# Shaping a small helical binder to a BON domain

A phenylalanine stands at the start of a helix in a BON domain protein from Thalassoglobus, offering its ring to an 80-residue minibinder. Every structure and binding effect described here is computed rather than measured, and may be mistaken.

Target sequence: MPNAISHETSTSKDLVRRVCRAITELGYPEHSSVKCESDGSTVTLNGKLSSFYLLQIAQAIAMEVPGVRTVVNKIEVCGKSRKSRWY

Starting binder: MSSAEALREILEELVRSGASDEEIEDPIFEVFYEVALEHNQHVSSKVLEKVHKAFREHRDDPDALLEEIVRLAKEIFSSR

The two are predicted to dock like this:
Amino acid sequence: MPNAISHETSTSKDLVRRVCRAITELGYPEHSSVKCESDGSTVTLNGKLSSFYLLQIAQAIAMEVPGVRTVVNKIEVCGKSRKSRWY
Amino acid sequence: MSSAEALREILEELVRSGASDEEIEDPIFEVFYEVALEHNQHVSSKVLEKVHKAFREHRDDPDALLEEIVRLAKEIFSSR
């Protein structure tokens, strides 16, 4: 559990914290590996996820956080994939 | 706006070709992602969750699944 909230306030760092919290509150364990950064009202998402659903829902939640105007989605869908699912 | 109609044809092909609902789910989300990018559209988290649930609610009924997914896609692209 996070126990230290240092000098961050209602700034870009607070925006990042709120975006990450909104994503992890969806309850998918893989989302804990998503990294968020902001530059003003643009949030960049990085990480590796196992499905397009997980990528897309994370982006949608980030766009819905107040203060976010643009999301740059750099998350990769890992080819955990797929051949074994097609057999 | 015929974007939803074009999407319907793609979704029909995926649903009919799938071996199981689990195997078509991720390709369908890939299609939603790609079409949303092409149309510069935001897909809401509520719509995405409804599509995700449709695979569980209609898992032995591909016609109902297709109808629900197409209906939800129209909600995304109904910005006339």

That ring is the target's Phe52, and the binder's second helix meets it with Asp26, Phe29 and Glu30. The binder's Tyr33, His42, Ser45 and Leu48 reach farther along the target helix. Each variant is compared with its parent, the best design so far. Mutations are always in the binder, and the residues they touch belong to the target.

## Leu14 to Ile, Glu34 to Ile

Neither Leu14 in the first helix nor Glu34 in the second touches the target steadily. For this variant, we'd expect binding to be stronger than the parent's. Neither isoleucine makes a steady contact either, so the interface does not explain the gain. Both are carried forward.

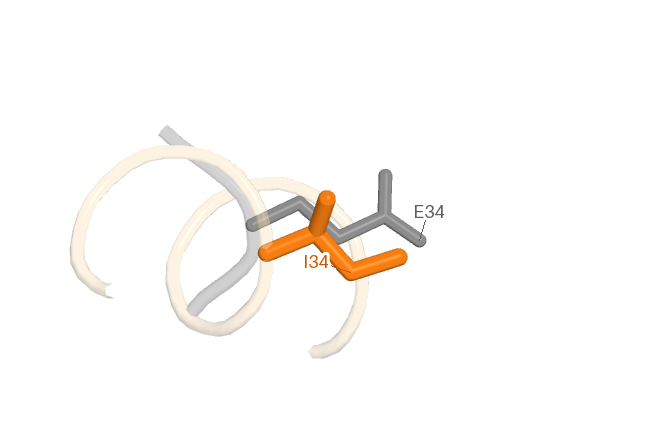
Glu34 to Ile, with the old side chain gray and the new one orange; target residues, blue in these close-ups, are too distant to appear. Throughout, dashed lines are the polar contacts of just the one model drawn; the discussion ignores those that don't recur across predictions.

## Phe29 to Asp, His42 to Tyr

Phe29 lies against the target's Phe52 and Tyr53. His42, in a loop, touches Ala60, Met63 and Glu64, hydrogen-bonding to the last. With these mutations, the binder is expected to bind much less tightly. No reliable pose emerges. A charged aspartate is probably a poor replacement for a ring among rings, though the two effects cannot be separated.

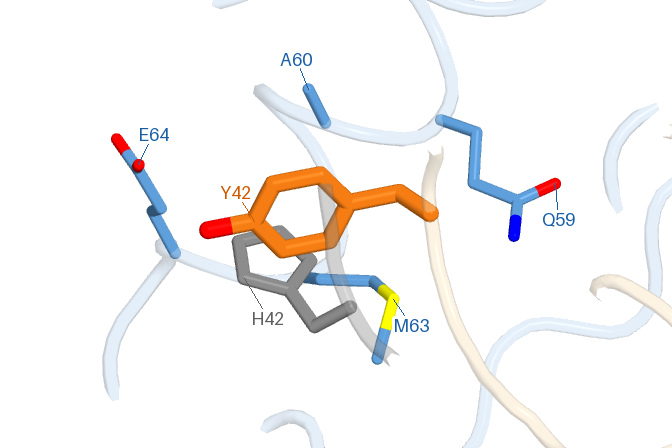
His42 to Tyr, beside the target's Gln59, Ala60, Met63 and Glu64.

## Glu23 to Lys, His42 to Arg, Ser45 to Asn

Glu23 grazes the target's Lys83. His42 and Ser45 both hydrogen-bond to Glu64, and Ser45 also touches Ile61. For this binder, the combination is predicted to hinder binding severely. Its placement becomes uncertain. Arginine could in principle pair with Glu64, but complementary charge is no guarantee of fit. The parent stays.

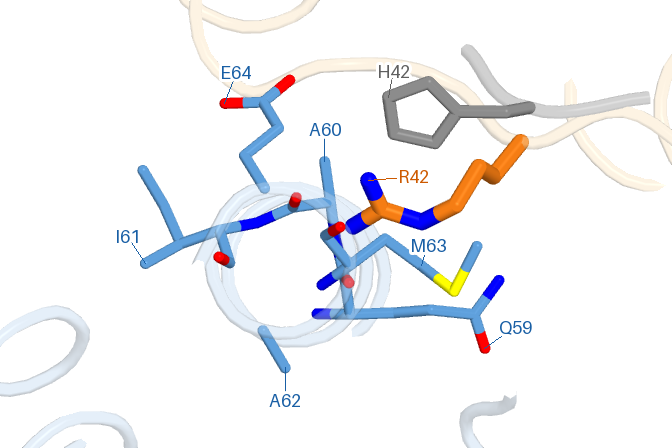
His42 to Arg, laid onto the parent's pose, near the target's Gln59 through Glu64.

## Phe29 to Val, Tyr33 to Asn

Both original rings touch the target's Phe52, with Phe29 also reaching Tyr53 and Tyr33 reaching Leu55 and Gln56. We'd expect this variant's binding to be weaker than the parent's. The binder shifts: Val29 touches only Gln56, Asn33 hydrogen-bonds to it, and Asp26 loses its bond to the Phe52 backbone. The smaller side chains likely leave the target's rings poorly covered.

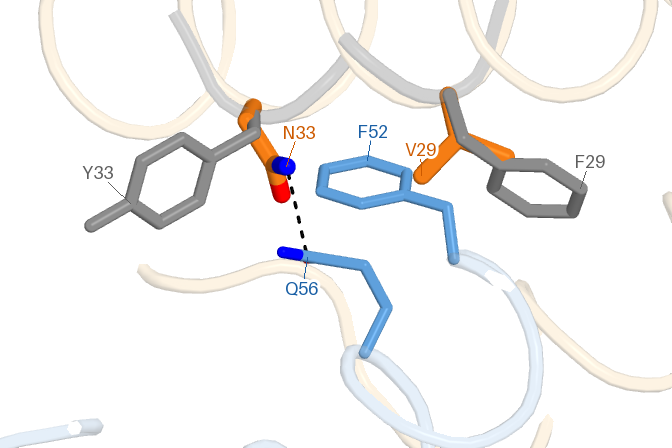
Tyr33 to Asn and Phe29 to Val, with the parent laid onto the new pose, near the target's Phe52 and Gln56.

## Ser44 to Gly, Leu48 to Gly, Glu49 to Arg

Leu48, in the third helix, rests on the target's Gln56 and Ile57. Ser44 brushes Ala60 and Glu64, while Glu49 skims Tyr53 and Ile57. With these mutations, much looser binding is expected. The complex has no dependable arrangement. Glycine removes the leucine's nonpolar surface and may also loosen the helix.

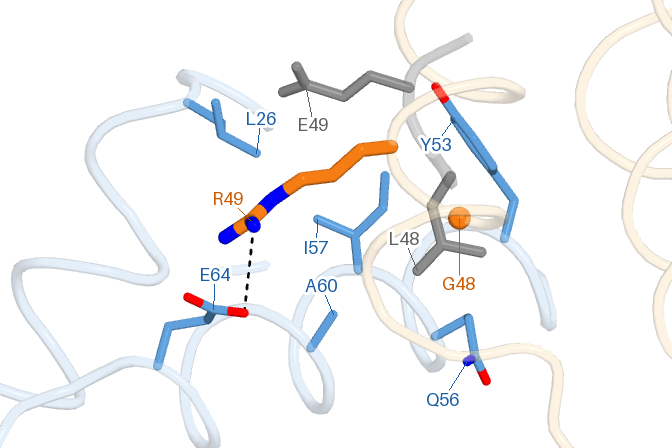
Leu48 to Gly and Glu49 to Arg, with the target's Leu26, Tyr53, Gln56, Ile57, Ala60 and Glu64.

## Phe29 to Glu, Phe32 to Ile

Phe29 covers the target's Phe52 and Tyr53, whereas Phe32 only just reaches Gln56. This pair is predicted to hinder binding greatly. The model cannot place the binder with confidence. Burying a carboxylate against aromatic rings is a plausible cause, although Phe32 might also support the binder's fold.

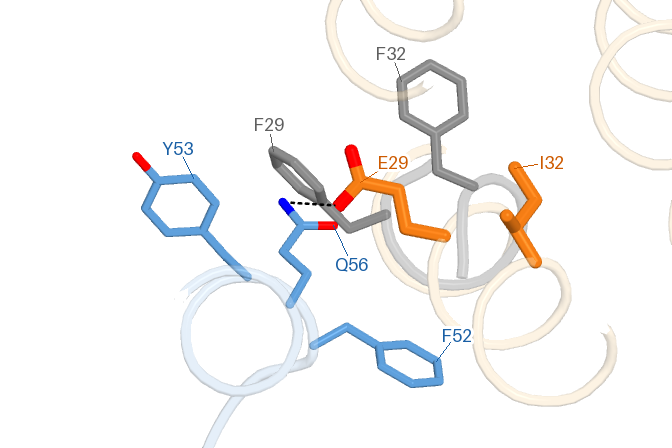
Phe29 to Glu and Phe32 to Ile, near the target's Phe52, Tyr53 and Gln56.

## Phe29 to Leu, Tyr33 to Phe, Glu49 to Lys

Phe29 and Tyr33 together span the target's Phe52, Tyr53, Leu55 and Gln56, with Glu49 at the fringe near Tyr53 and Ile57. For this variant, we'd expect binding to be far weaker than the parent's. No convincing pose remains. The first two mutations look conservative, so ring shape or the tyrosine hydroxyl may matter, but the charge reversal could also be responsible.

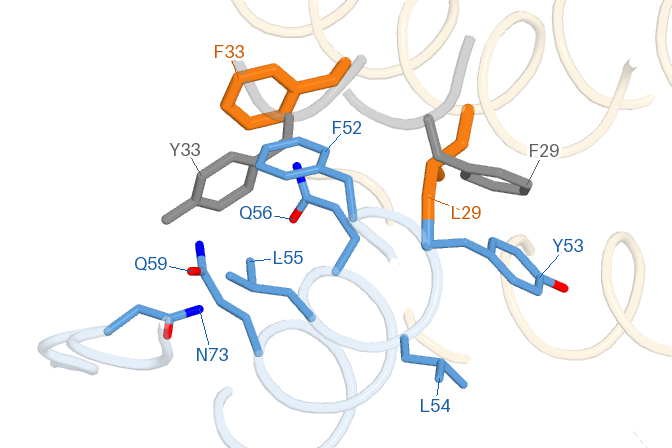
Tyr33 to Phe and Phe29 to Leu, with the target's Phe52 through Gln56, Gln59 and Asn73.

## Asp26 to Asn, Pro27 to Gly, Ser45 to Leu

Asp26 touches the target's Ser51 and Phe52 and hydrogen-bonds to the Phe52 backbone. Pro27 has no steady partner, and Ser45 touches Ile61 and bonds to Glu64. With these mutations, the binder is expected to bind more tightly.

Asn26 keeps the backbone bond, Gly27 grazes Trp86 in the target's tail, and Leu45 settles on Ile57 and Ala60. The binder's Phe29 and Tyr33 gain backbone hydrogen bonds to Gln56, while His42 lets go of Glu64. Nonpolar packing may be worth more here than exposed polar bonds, though no single mutation can take the credit. This becomes the parent.

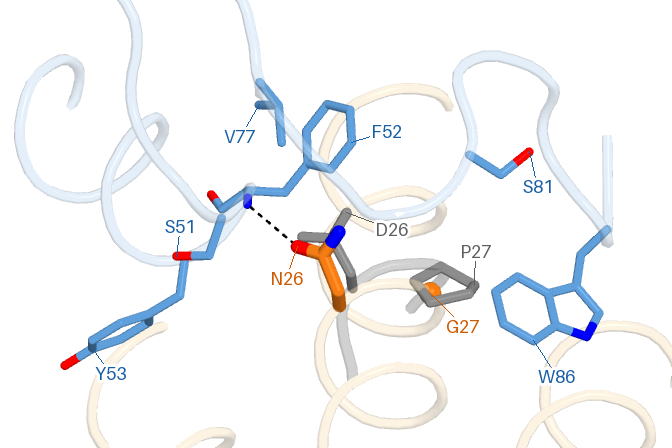
Asp26 to Asn and Pro27 to Gly, among the target's Ser51, Phe52, Tyr53, Val77, Ser81 and Trp86.

## Glu30 to Asp, Leu45 to Trp

Glu30 leans on the target's Phe52, and Leu45 on Ile57 and Ala60. For this binder, the pair is predicted to hinder binding badly. The pose is left unresolved. Tryptophan may be too bulky for the leucine's place, and aspartate has less reach than glutamate.

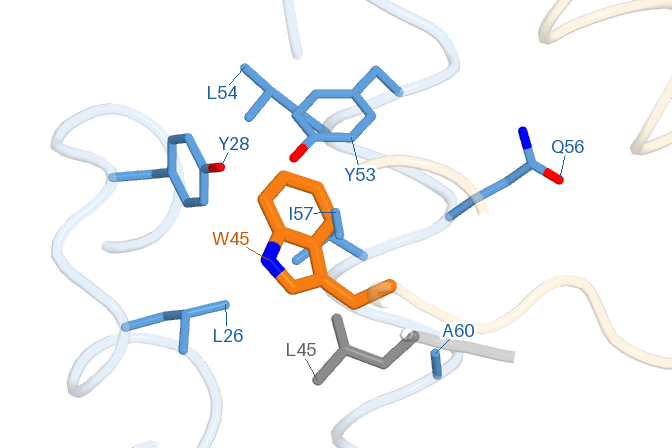
Leu45 to Trp, laid onto the parent's pose, with the target's Leu26, Tyr28, Tyr53, Leu54, Gln56, Ile57 and Ala60.

## Glu30 to Lys, His42 to Tyr

Glu30 touches the target's Phe52, and His42 now sits on Gln59, Ala60 and Met63. We'd expect this variant's binding to be on par with the parent's. Both new side chains keep those partners, although the binder's Glu13 and Ile34 lose contact with Trp86 and Tyr87, respectively. Lysine's long stem can probably stand in for glutamate's against the ring. The parent is retained.

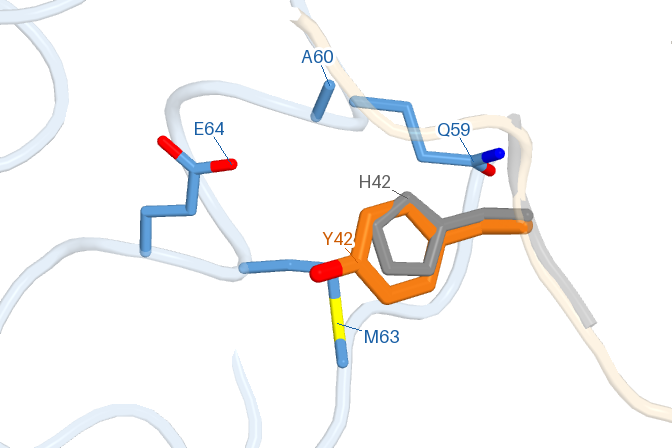
His42 to Tyr, next to the target's Gln59, Ala60, Met63 and Glu64.

## Ile10 to Ala, His42 to Tyr

Ile10, in the first helix, touches the target's Tyr87, while His42 rests on Gln59, Ala60 and Met63. With these mutations, tighter binding is expected.

Tyr42 keeps the same partners, and Ala10 touches both Trp86 and Tyr87. The binder's Glu9 takes up Trp86 as Glu13 and Ile14 release it, and Glu13 now meets Ser84 and hydrogen-bonds to the Arg85 backbone. The small alanine may let the tail lie closer, though tyrosine could contribute too. Both mutations enter the parent.

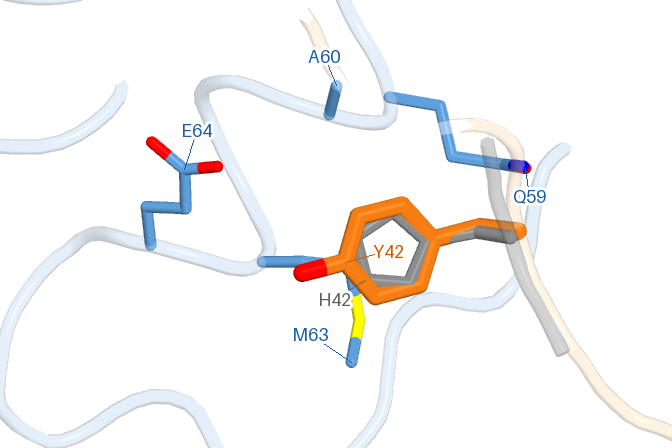
His42 to Tyr, facing the target's Gln59, Ala60, Met63 and Glu64.

## Glu9 to Met, Glu30 to Ser

Glu9 lies against the target's Trp86. In this parent, Glu30 touches Phe52, hydrogen-bonds to Ser81 and forms a salt bridge with Lys83. These mutations are predicted to hinder binding. The pose moves, Met9 finds no steady partner, and Ser30 retains only Phe52. Short, uncharged serine cannot form the salt bridge, which likely helps hold the tail.

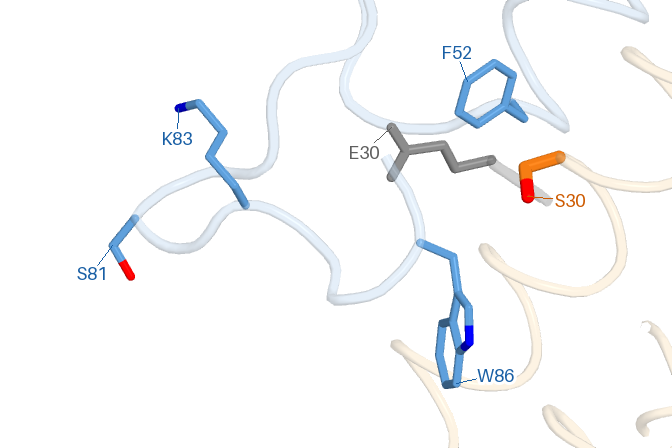
Glu30 to Ser, with the target's Phe52, Ser81, Lys83 and Trp86.

## Ser3 to Tyr, Asn26 to Met

Ser3 scarcely reaches the target's Tyr87. Asn26 touches Ser51 and Ser81 and hydrogen-bonds to the backbones of Phe52, Gly79 and Lys80. For this variant, we'd expect binding to be much weaker than the parent's. No trustworthy pose is found. Methionine lacks asparagine's amide, which both donates and accepts hydrogen bonds, so those backbone groups probably go unsatisfied.

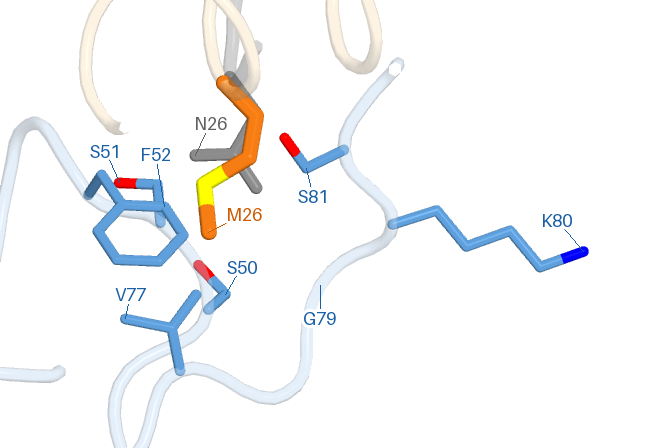
Asn26 to Met, laid onto the parent's pose, among the target's Ser50, Ser51, Phe52, Val77, Gly79, Lys80 and Ser81.

## Glu23 to Ala, Tyr42 to His

Glu23 rests on the target's Lys80 and shares a backbone-to-backbone hydrogen bond with Arg82. Tyr42 covers Gln59, Ala60 and Met63. With these mutations, the binder is expected to bind less tightly. Ala23 keeps the bond but touches Ser81 instead, His42 keeps the same partners, and the first helix loses some hold on the tail. Either the missing charge near Lys80 or the smaller ring could be the cause.

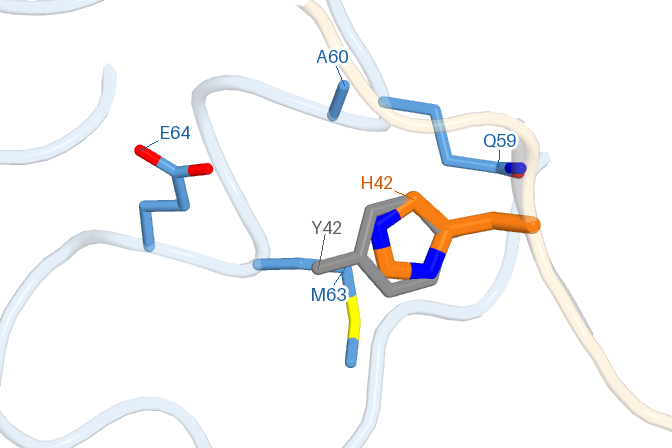
Tyr42 to His, beside the target's Gln59, Ala60, Met63 and Glu64.

## Leu45 to Ala, Leu48 to Gln

Leu45 covers the target's Ile57, Ala60 and Ile61, and Leu48 covers Gln56 and Ile57. For this binder, the pair is predicted to hinder binding sharply. The binder slides, leaving Ala45 without a steady contact and Gln48 just brushing Gln56. This nonpolar patch seems to need more hydrocarbon than a methyl group and a polar amide supply.

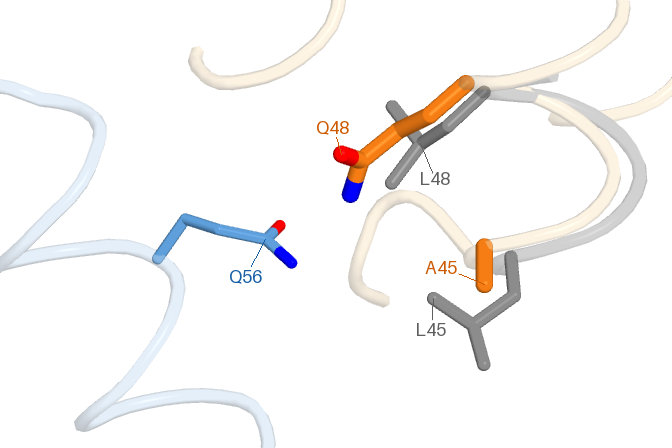
Leu45 to Ala and Leu48 to Gln, with the parent laid onto the new pose, near the target's Gln56.

## Glu9 to Asp, Ala10 to Ser, Phe29 to Ile

Glu9 and Ala10 hold the target's Trp86, and Ala10 also touches Tyr87. Phe29 meets Phe52 and Tyr53, its backbone bonding to Gln56. We'd expect this variant to bind far more weakly than the parent. Its position on the target is uncertain. Isoleucine lacks a flat ring, and aspartate and serine both favor helices less than the residues they replace, so either region may suffer.

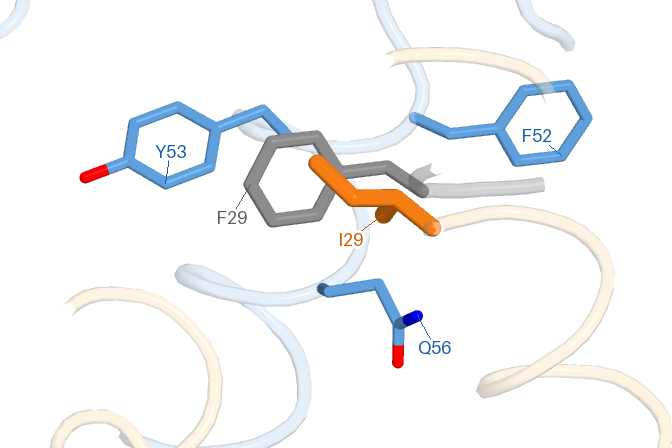
Phe29 to Ile, near the target's Phe52, Tyr53 and Gln56.

## Asn26 to Ala, Phe29 to Trp, Leu45 to Ile

Asn26 bonds to the target's backbone at Phe52, Gly79 and Lys80. Phe29 meets Phe52 and Tyr53, and Leu45 spans Ile57, Ala60 and Ile61. With these mutations, much looser binding is expected. In the shifted pose, Trp29 keeps the old partners, Ile45 misses Ile57, and Ala26 touches nothing steadily. Losing the amide is the likeliest explanation, though it is not isolated.

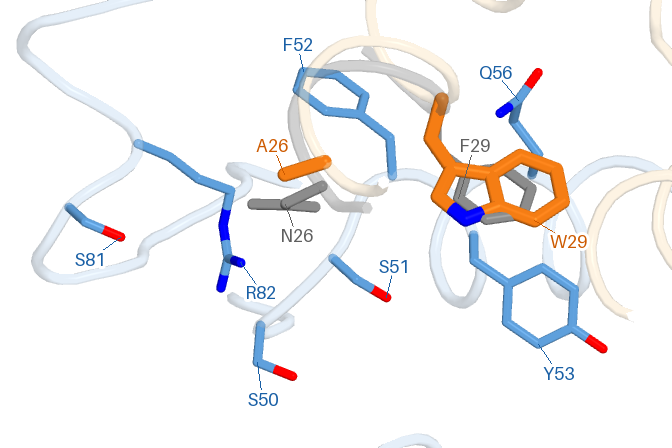
Asn26 to Ala and Phe29 to Trp, with the target's Ser50 through Tyr53, Gln56, Ser81 and Arg82.

## Asn26 to Asp, Glu30 to Leu

Asn26 links the target's Phe52 backbone to Gly79 and Lys80, while Glu30 engages Phe52, Ser81 and Lys83. This pair is predicted to hinder binding greatly. The pose changes: Asp26 bonds to Tyr87 instead, and Leu30 meets Phe52, Trp86 and Tyr87. Aspartate bonds to the Phe52 backbone in the starting design, but its side chain cannot donate hydrogen bonds, which this tail arrangement may require. Leucine also forfeits the salt bridge.

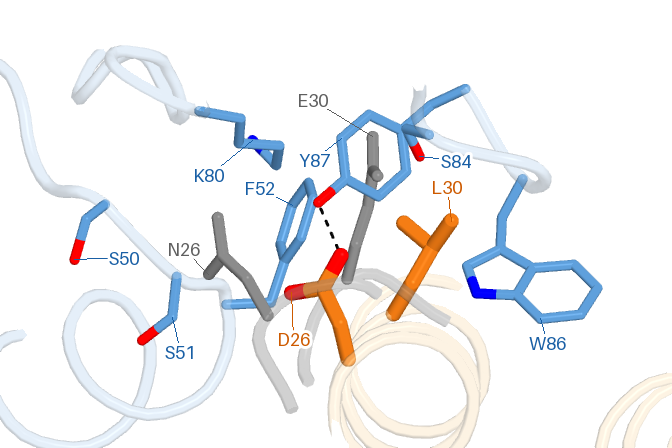
Asn26 to Asp and Glu30 to Leu, with the target's Ser50, Ser51, Phe52, Lys80, Ser84, Trp86 and Tyr87.

## What the target wants

The best design is the variant that adds Ala10 and Tyr42 to Ile14, Asn26, Gly27, Ile34 and Leu45. It has a confidently modelled interface and is predicted to bind far better than the start.

Final binder: MSSAEALREALEEIVRSGASDEEIENGIFEVFYIVALEHNQYVSLKVLEKVHKAFREHRDDPDALLEEIVRLAKEIFSSR

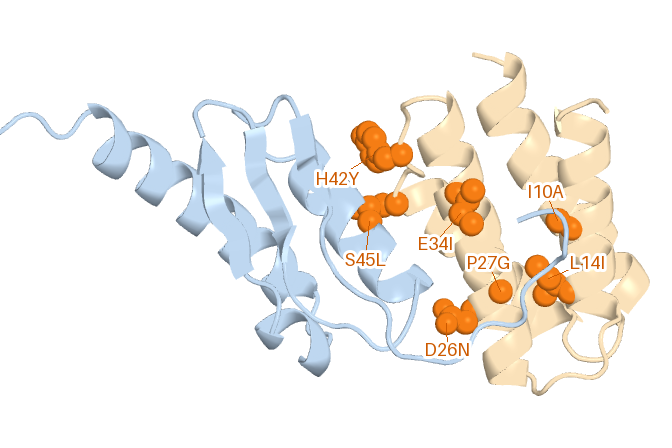
The final complex, with the target pale blue, the binder pale orange and the side chains that differ from the start as orange spheres.

Along the target's helix, the predictions favor aromatic and nonpolar cover. The binder's Phe29 and Tyr33 surround Phe52, leucines at 45 and 48 cover the patch around Ile57, and a ring at 42 lies over Ala60 and Met63.

At the target's tail, they favor an amide at binder position 26 for backbone hydrogen bonds and glutamate at 30 for Lys83, although lysine there is tolerated in an earlier parent. A small Ala10 sits by Trp86 and Tyr87. Ile14 and Ile34, at first without steady contacts, end up against Arg82 and Tyr87, respectively.

The predictions argue against replacing the binder's Phe29, removing the Asn26 amide, shrinking the two leucines or putting tryptophan at 45. Because every variant combines mutations, these preferences are inferences from combinations.